# Mutating a nanobody against a DUF1961 family protein

The target was a DUF1961 family protein from an unclassified Butyrivibrio: MSKVVYEDPEIRTFAAGEEHEGIFLPGVFPADIKIEWEFKPIKGAGCAAVSFAMKDENAFHMVYFRRGSEEDRAFHVCSLIKDAGNGVVAAGADPLPDLYPEYSGKELSWYRMTILKKGRDVAFWINDLEILSFHDDGMTHGEMLTGGNVVIRQDGDLAAEYRNLKVTWI

The starting nanobody, numbered sequentially along its chain, was: QVQLVESGGGLVQAGGSLRLSCAASGITFSKYQMAWYRQDPGKQRALVARINKGGGTDYDDSVKGRFTISRDNAKNTVHLQMNSLKPEDTAVYYCNAMDYAYVKEYWGQGTQVTVSS

All structures and binding effects here were computed, and confirming them would take experiments.

## 1. R50→N/N52→R/Y102→R

In the binder's CDR2, R50 lay against target V88 and N52 hydrogen-bonded to the backbone of target G85. In CDR3, Y102 hydrogen-bonded to target E57. Together, the mutations tended to improve predicted binding, and this candidate became the incumbent.

N50 made no lasting contact, but R52 bonded to the backbones of target G85 and N86, and R102 formed a salt bridge with E57. Arginine's reach and charge may have helped, although no mutation was tested alone.

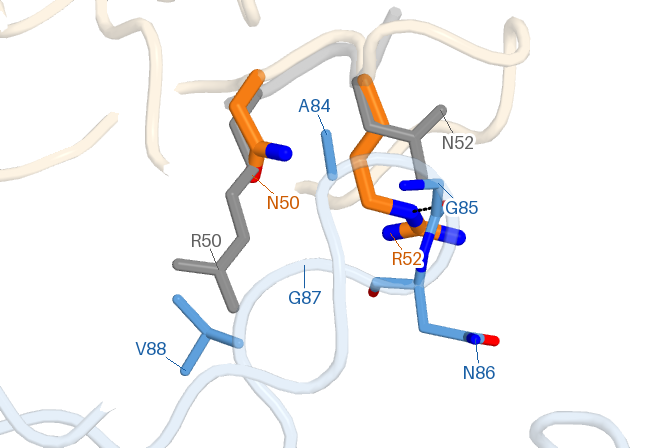
N52→R and R50→N beside target A84 through V88, with old side chains gray, new ones orange and target residues blue. Dashes in these pictures mark polar contacts in a single prediction; the text goes by what most predictions agree on, which may be fewer bonds.

## 2. Y100→A

Y100 in CDR3 nestled against target F60, M62, Y64 and I81. With Y100→A, the binder was predicted to hold the target far less firmly.

Alanine reached only F60 and I81. The pose shifted, and binder K31, R52 and K53 each lost a polar contact. The large ring probably anchored the loop on this hydrophobic patch.

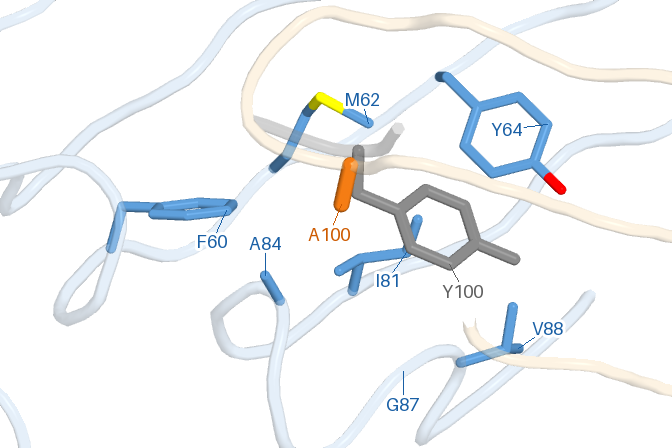
Y100→A with target F60, M62, Y64 and I81.

## 3. G54→Q/A101→V/E105→K

G54 in CDR2 had no steady partner. In CDR3, A101 touched target E57 and F60 and bonded through its backbone to R153, while E105 formed a salt bridge with target R66. What followed these mutations was a severe impairment of predicted binding.

The candidate could not be placed reliably on the target, so no contacts explained the loss. Charge reversal at 105 and crowding at 101 were both plausible causes.

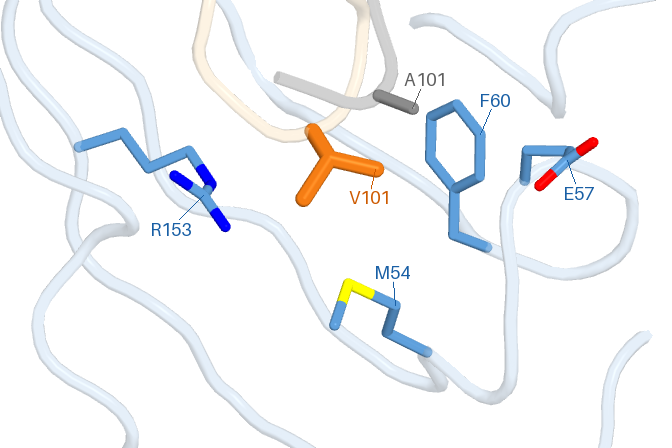
A101→V with target M54, E57, F60 and R153.

## 4. E105→K

Besides pairing with target R66, binder E105 made a backbone hydrogen bond to target D155. On its own, E105→K greatly worsened predicted binding.

Lysine kept the backbone bond but paired with target D72 in place of R66, while binder R45 lost its own bridge to D72. A positive charge seemed ill suited beside R66, and could have accounted for much of the previous candidate's loss.

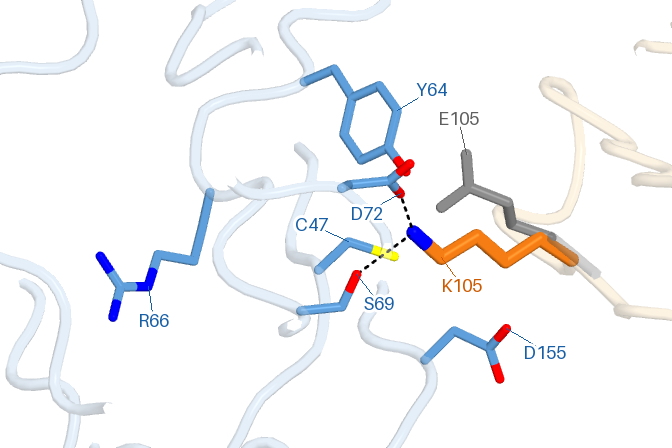
E105→K with target R66, D72 and D155.

## 5. G54→E/R102→K/E105→G

Binder G54 lacked a regular contact, whereas R102 and E105 paired with target E57 and R66, respectively. With these mutations, the modelled binder held the target much less firmly.

No trustworthy pose emerged. Glycine could not supply the charge that paired with R66, a reasonable suspect, but the other mutations may have contributed.

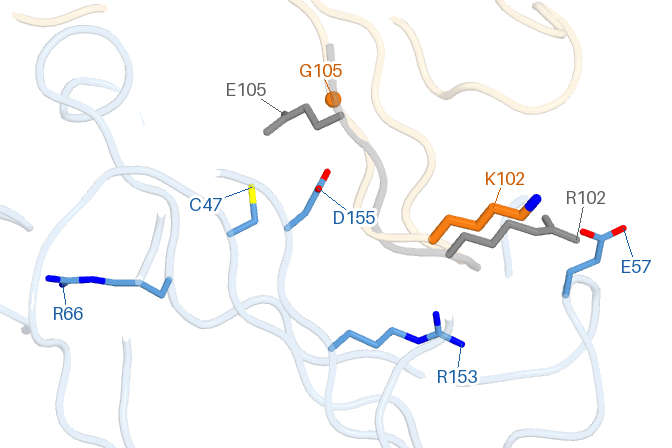
E105→G and R102→K with target E57, R66, R153 and D155.

## 6. K31→S

The binder was changed in CDR1, where K31 formed a salt bridge with target E57. There was essentially no net effect on predicted binding, and the incumbent kept K31.

Serine made no persistent contact, so the bridge appeared dispensable. Salt bridges can contribute little when water solvates the separated charges nearly as well.

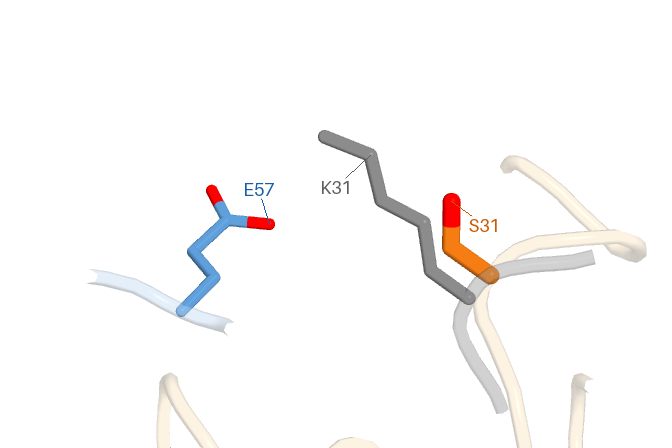
K31→S with target E57.

## 7. R52→S/Y100→F/R102→K

Binder R52 bonded to the backbones of target G85 and N86, Y100 occupied the hydrophobic patch, and R102 paired with target E57. This combination sharply worsened computed binding.

S52 kept only the G85 bond. F100 touched target F60, M62, I81 and G87 but missed Y64, and K102 merely grazed target R153. Several lost interactions may have added up, though their shares could not be separated.

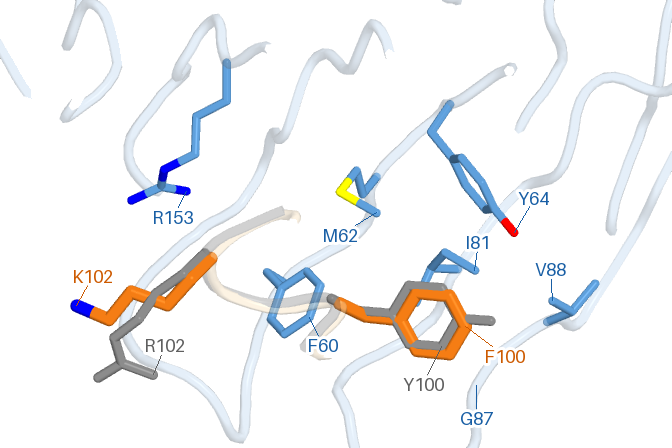
Y100→F and R102→K with target F60, M62, Y64, I81 and R153.

## 8. K31→Y/R52→K/E105→D

Binder K31 paired with target E57, R52 engaged the target's G85 and N86, and E105 bridged to target R66. With all three replaced, the binder was expected to grip far less firmly.

Y31 found no stable partner, and K52 retained only N86. D105 touched target C47 and paired with R67 instead of R66, while binder Y100 lost target F60. Aspartate may have been too short to preserve the original pairing, but it was not tested alone.

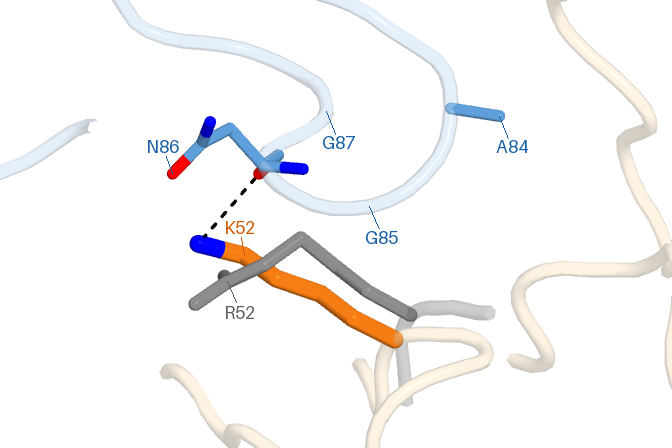
R52→K with target A84, G85, N86 and G87.

## 9. G54→L/R102→Y/V103→A

Binder G54 had no settled contact, R102 paired with target E57, and V103 in CDR3 rested against target A49, M62 and R153. A large predicted impairment followed their mutation.

L54 only brushed target G85, Y102 leaned on R153 with no bridge to E57, and A103 kept only R153. Reduced hydrophobic packing, the missing charge pair, or both could have been responsible.

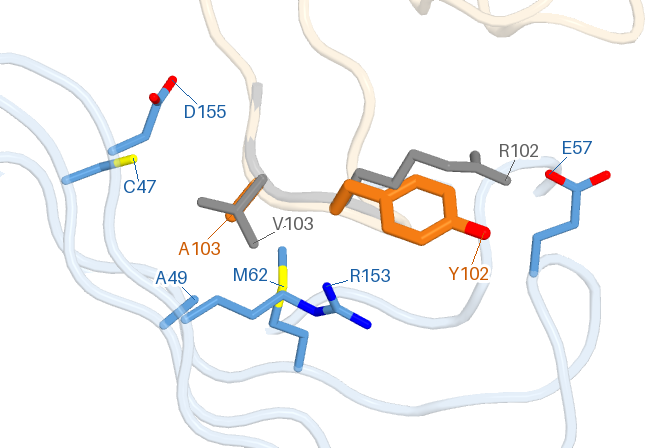
V103→A and R102→Y with target A49, E57, M62 and R153.

## 10. Y100→V

The ring of binder Y100 spanned target F60, M62, Y64 and I81. Y100→V tended to worsen predicted binding, and the incumbent stood.

Valine touched F60, I81 and target A84 but missed M62 and Y64. Hydrophobic character alone apparently could not replace a long, flat aromatic side chain.

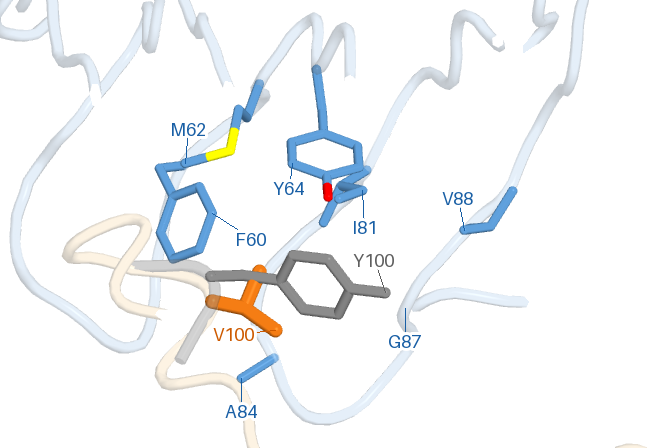
Y100→V with target F60, M62, Y64, I81 and A84.

## 11. M98→F

M98 in CDR3 had touched target Y64 in the starting design but had no consistent contact in the incumbent. With M98→F, the binder was predicted to hold the target more firmly, and this candidate became the incumbent.

F98 packed against target C47, M62 and Y64, and binder framework residue Q44 gained contact with target H76. The rigid ring probably filled space that flexible methionine had left open, extending the hydrophobic cluster around binder Y100.

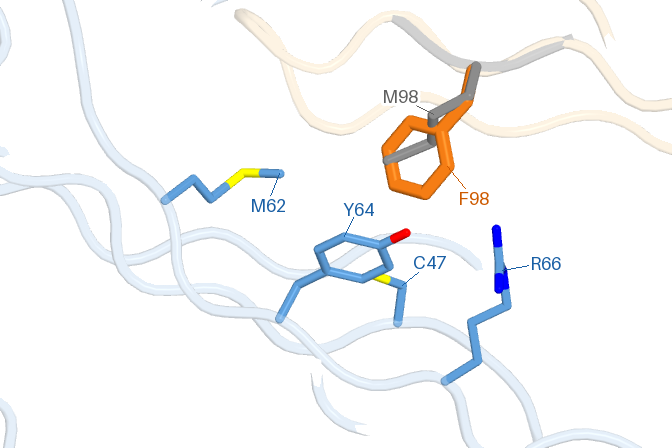
M98→F with target C47, M62, Y64 and R66.

## 12. E105→Q

The binder was changed at E105, which both lay against target R66 and formed a salt bridge with it. What followed for computed binding was a major impairment.

Glutamine kept the backbone bond to target D155 but hydrogen-bonded to R67 and left R66. Binder R52 also lost its bond to target N86. Because glutamine nearly matches glutamate in size, the result pointed to the negative charge as important.

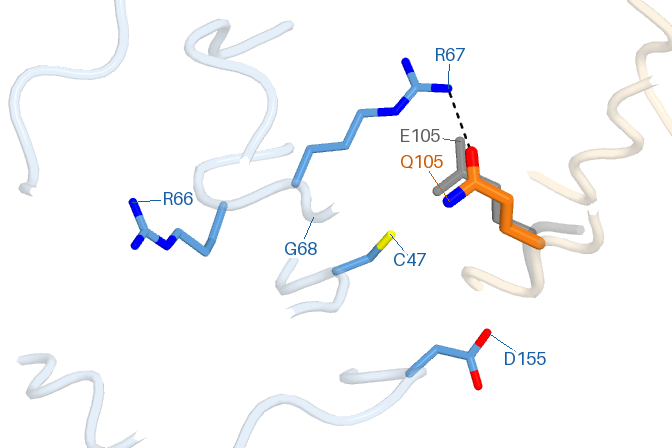
E105→Q with target R66, R67 and D155.

## 13. V103→T

Binder V103 sat against target A49, M62 and R153. V103→T tended to leave predicted binding alone, and valine was retained.

Threonine preserved the same contacts. It shares valine's branched shape, suggesting that fit mattered more here than a strictly nonpolar surface.

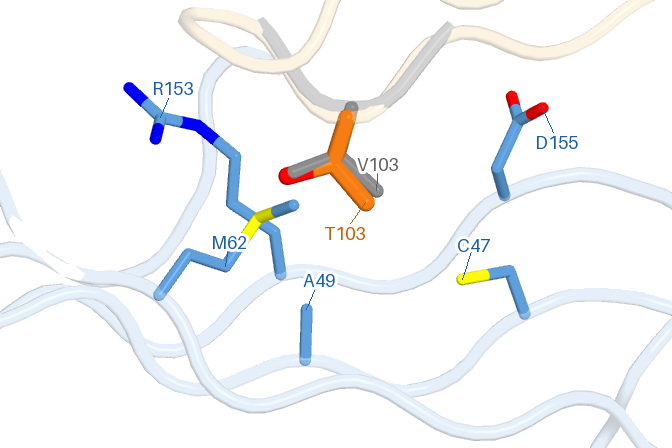
V103→T with target A49, M62 and R153.

## 14. K31→N/A101→I/K104→Y

Binder K31 now only skimmed target E57, A101 fitted against target E57 and F60, and K104 in CDR3 formed a salt bridge with target D155. With these mutations, the binder's predicted hold was far weaker.

No dependable pose was available to explain why. Since K31 had seemed dispensable earlier, bulk at 101 or the lost charge at 104 were the likelier causes.

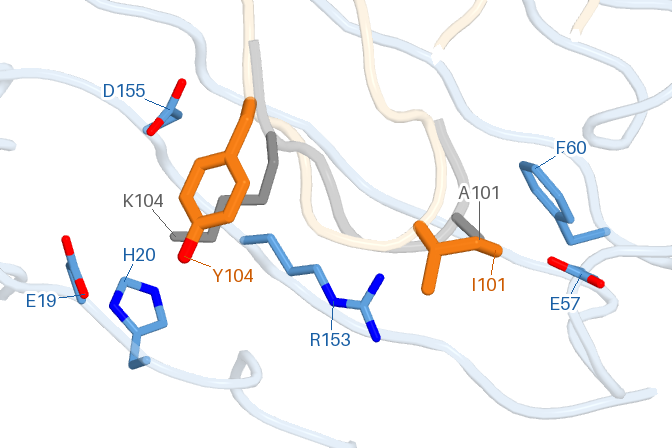
A101→I and K104→Y with target E57, F60, R153 and D155.

## 15. R52→G/Y100→F/A101→L

Binder R52 bonded to target G85 and N86, Y100 covered the hydrophobic patch, and A101 contacted target E57, F60 and R153. Mutating them brought a steep decline in predicted binding.

F100 and L101 kept their predecessors' partners, while G52 scarcely reached G85 and N86. Nearby, binder K53 traded packing against target A84 for a bridge to D83, and binder G56 gained a backbone bond to target G85. Losing R52's bonds may have mattered, but the contacts did not clearly explain so large a drop.

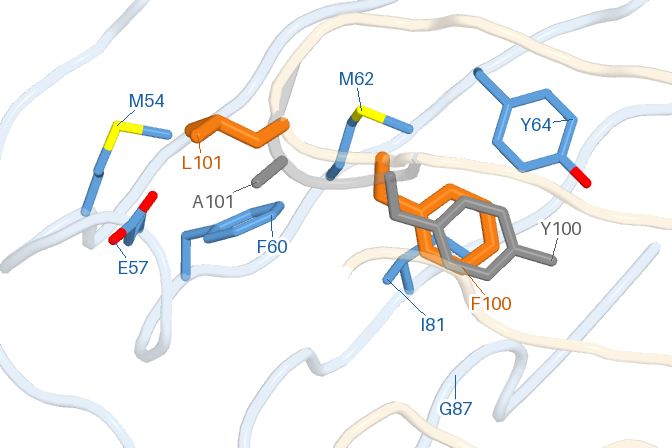
Y100→F and A101→L with target E57, F60, M62, Y64 and I81.

## 16. Y100→V

Binder Y100 still contacted target F60, M62, Y64 and I81, now alongside binder F98. In this setting, Y100→V greatly worsened predicted binding.

Valine reached target F60, M62, I81 and A84 but not Y64, and F98 lost target C47. New hydrogen bonds from binder Q44 and E105 apparently did not compensate. The ring at 98 seemed unable to stand in for the one at 100.

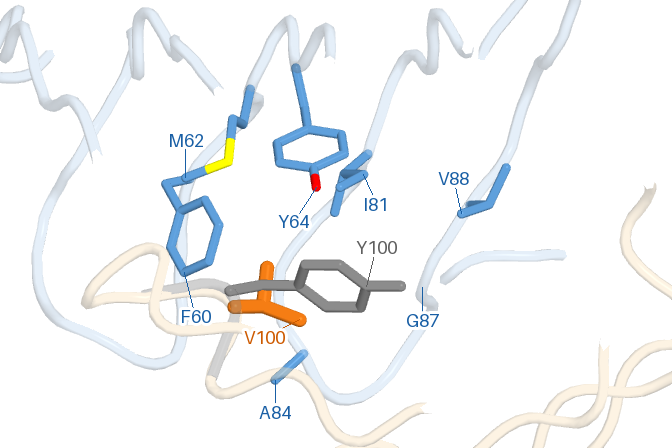
Y100→V with target F60, M62, Y64, I81 and A84.

## What the target wanted from a binder

The best design by prediction was candidate 11, carrying R50→N/N52→R/M98→F/Y102→R: QVQLVESGGGLVQAGGSLRLSCAASGITFSKYQMAWYRQDPGKQRALVANIRKGGGTDYDDSVKGRFTISRDNAKNTVHLQMNSLKPEDTAVYYCNAFDYARVKEYWGQGTQVTVSS

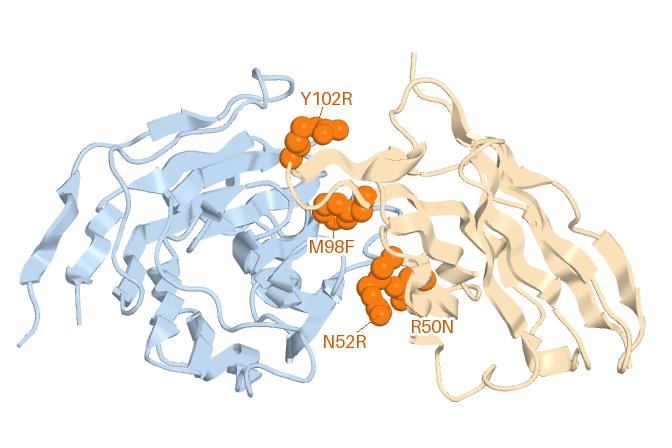
The final complex, with the target pale blue, the binder pale orange and side chains that differ from the start shown as orange spheres.

The predictions favored an interface carried by CDR3, with aromatic F98 and Y100 covering the target's hydrophobic strand surface around M62 and Y64, and glutamate at 105 pairing with target R66. Single mutations supported each of these. Binder position 103 accepted either valine or threonine, and the charge at 31 was dispensable.

More tentatively, they favored keeping binder R52 against target G85 and N86, a small residue at 101, and K104 opposite target D155, all of which were varied only in combinations. R102 arrived in a favorable combination but had no steady contact in the final model, leaving its role uncertain.

Above all, the predictions argued against shrinking Y100 and against neutralizing or reversing the charge of E105.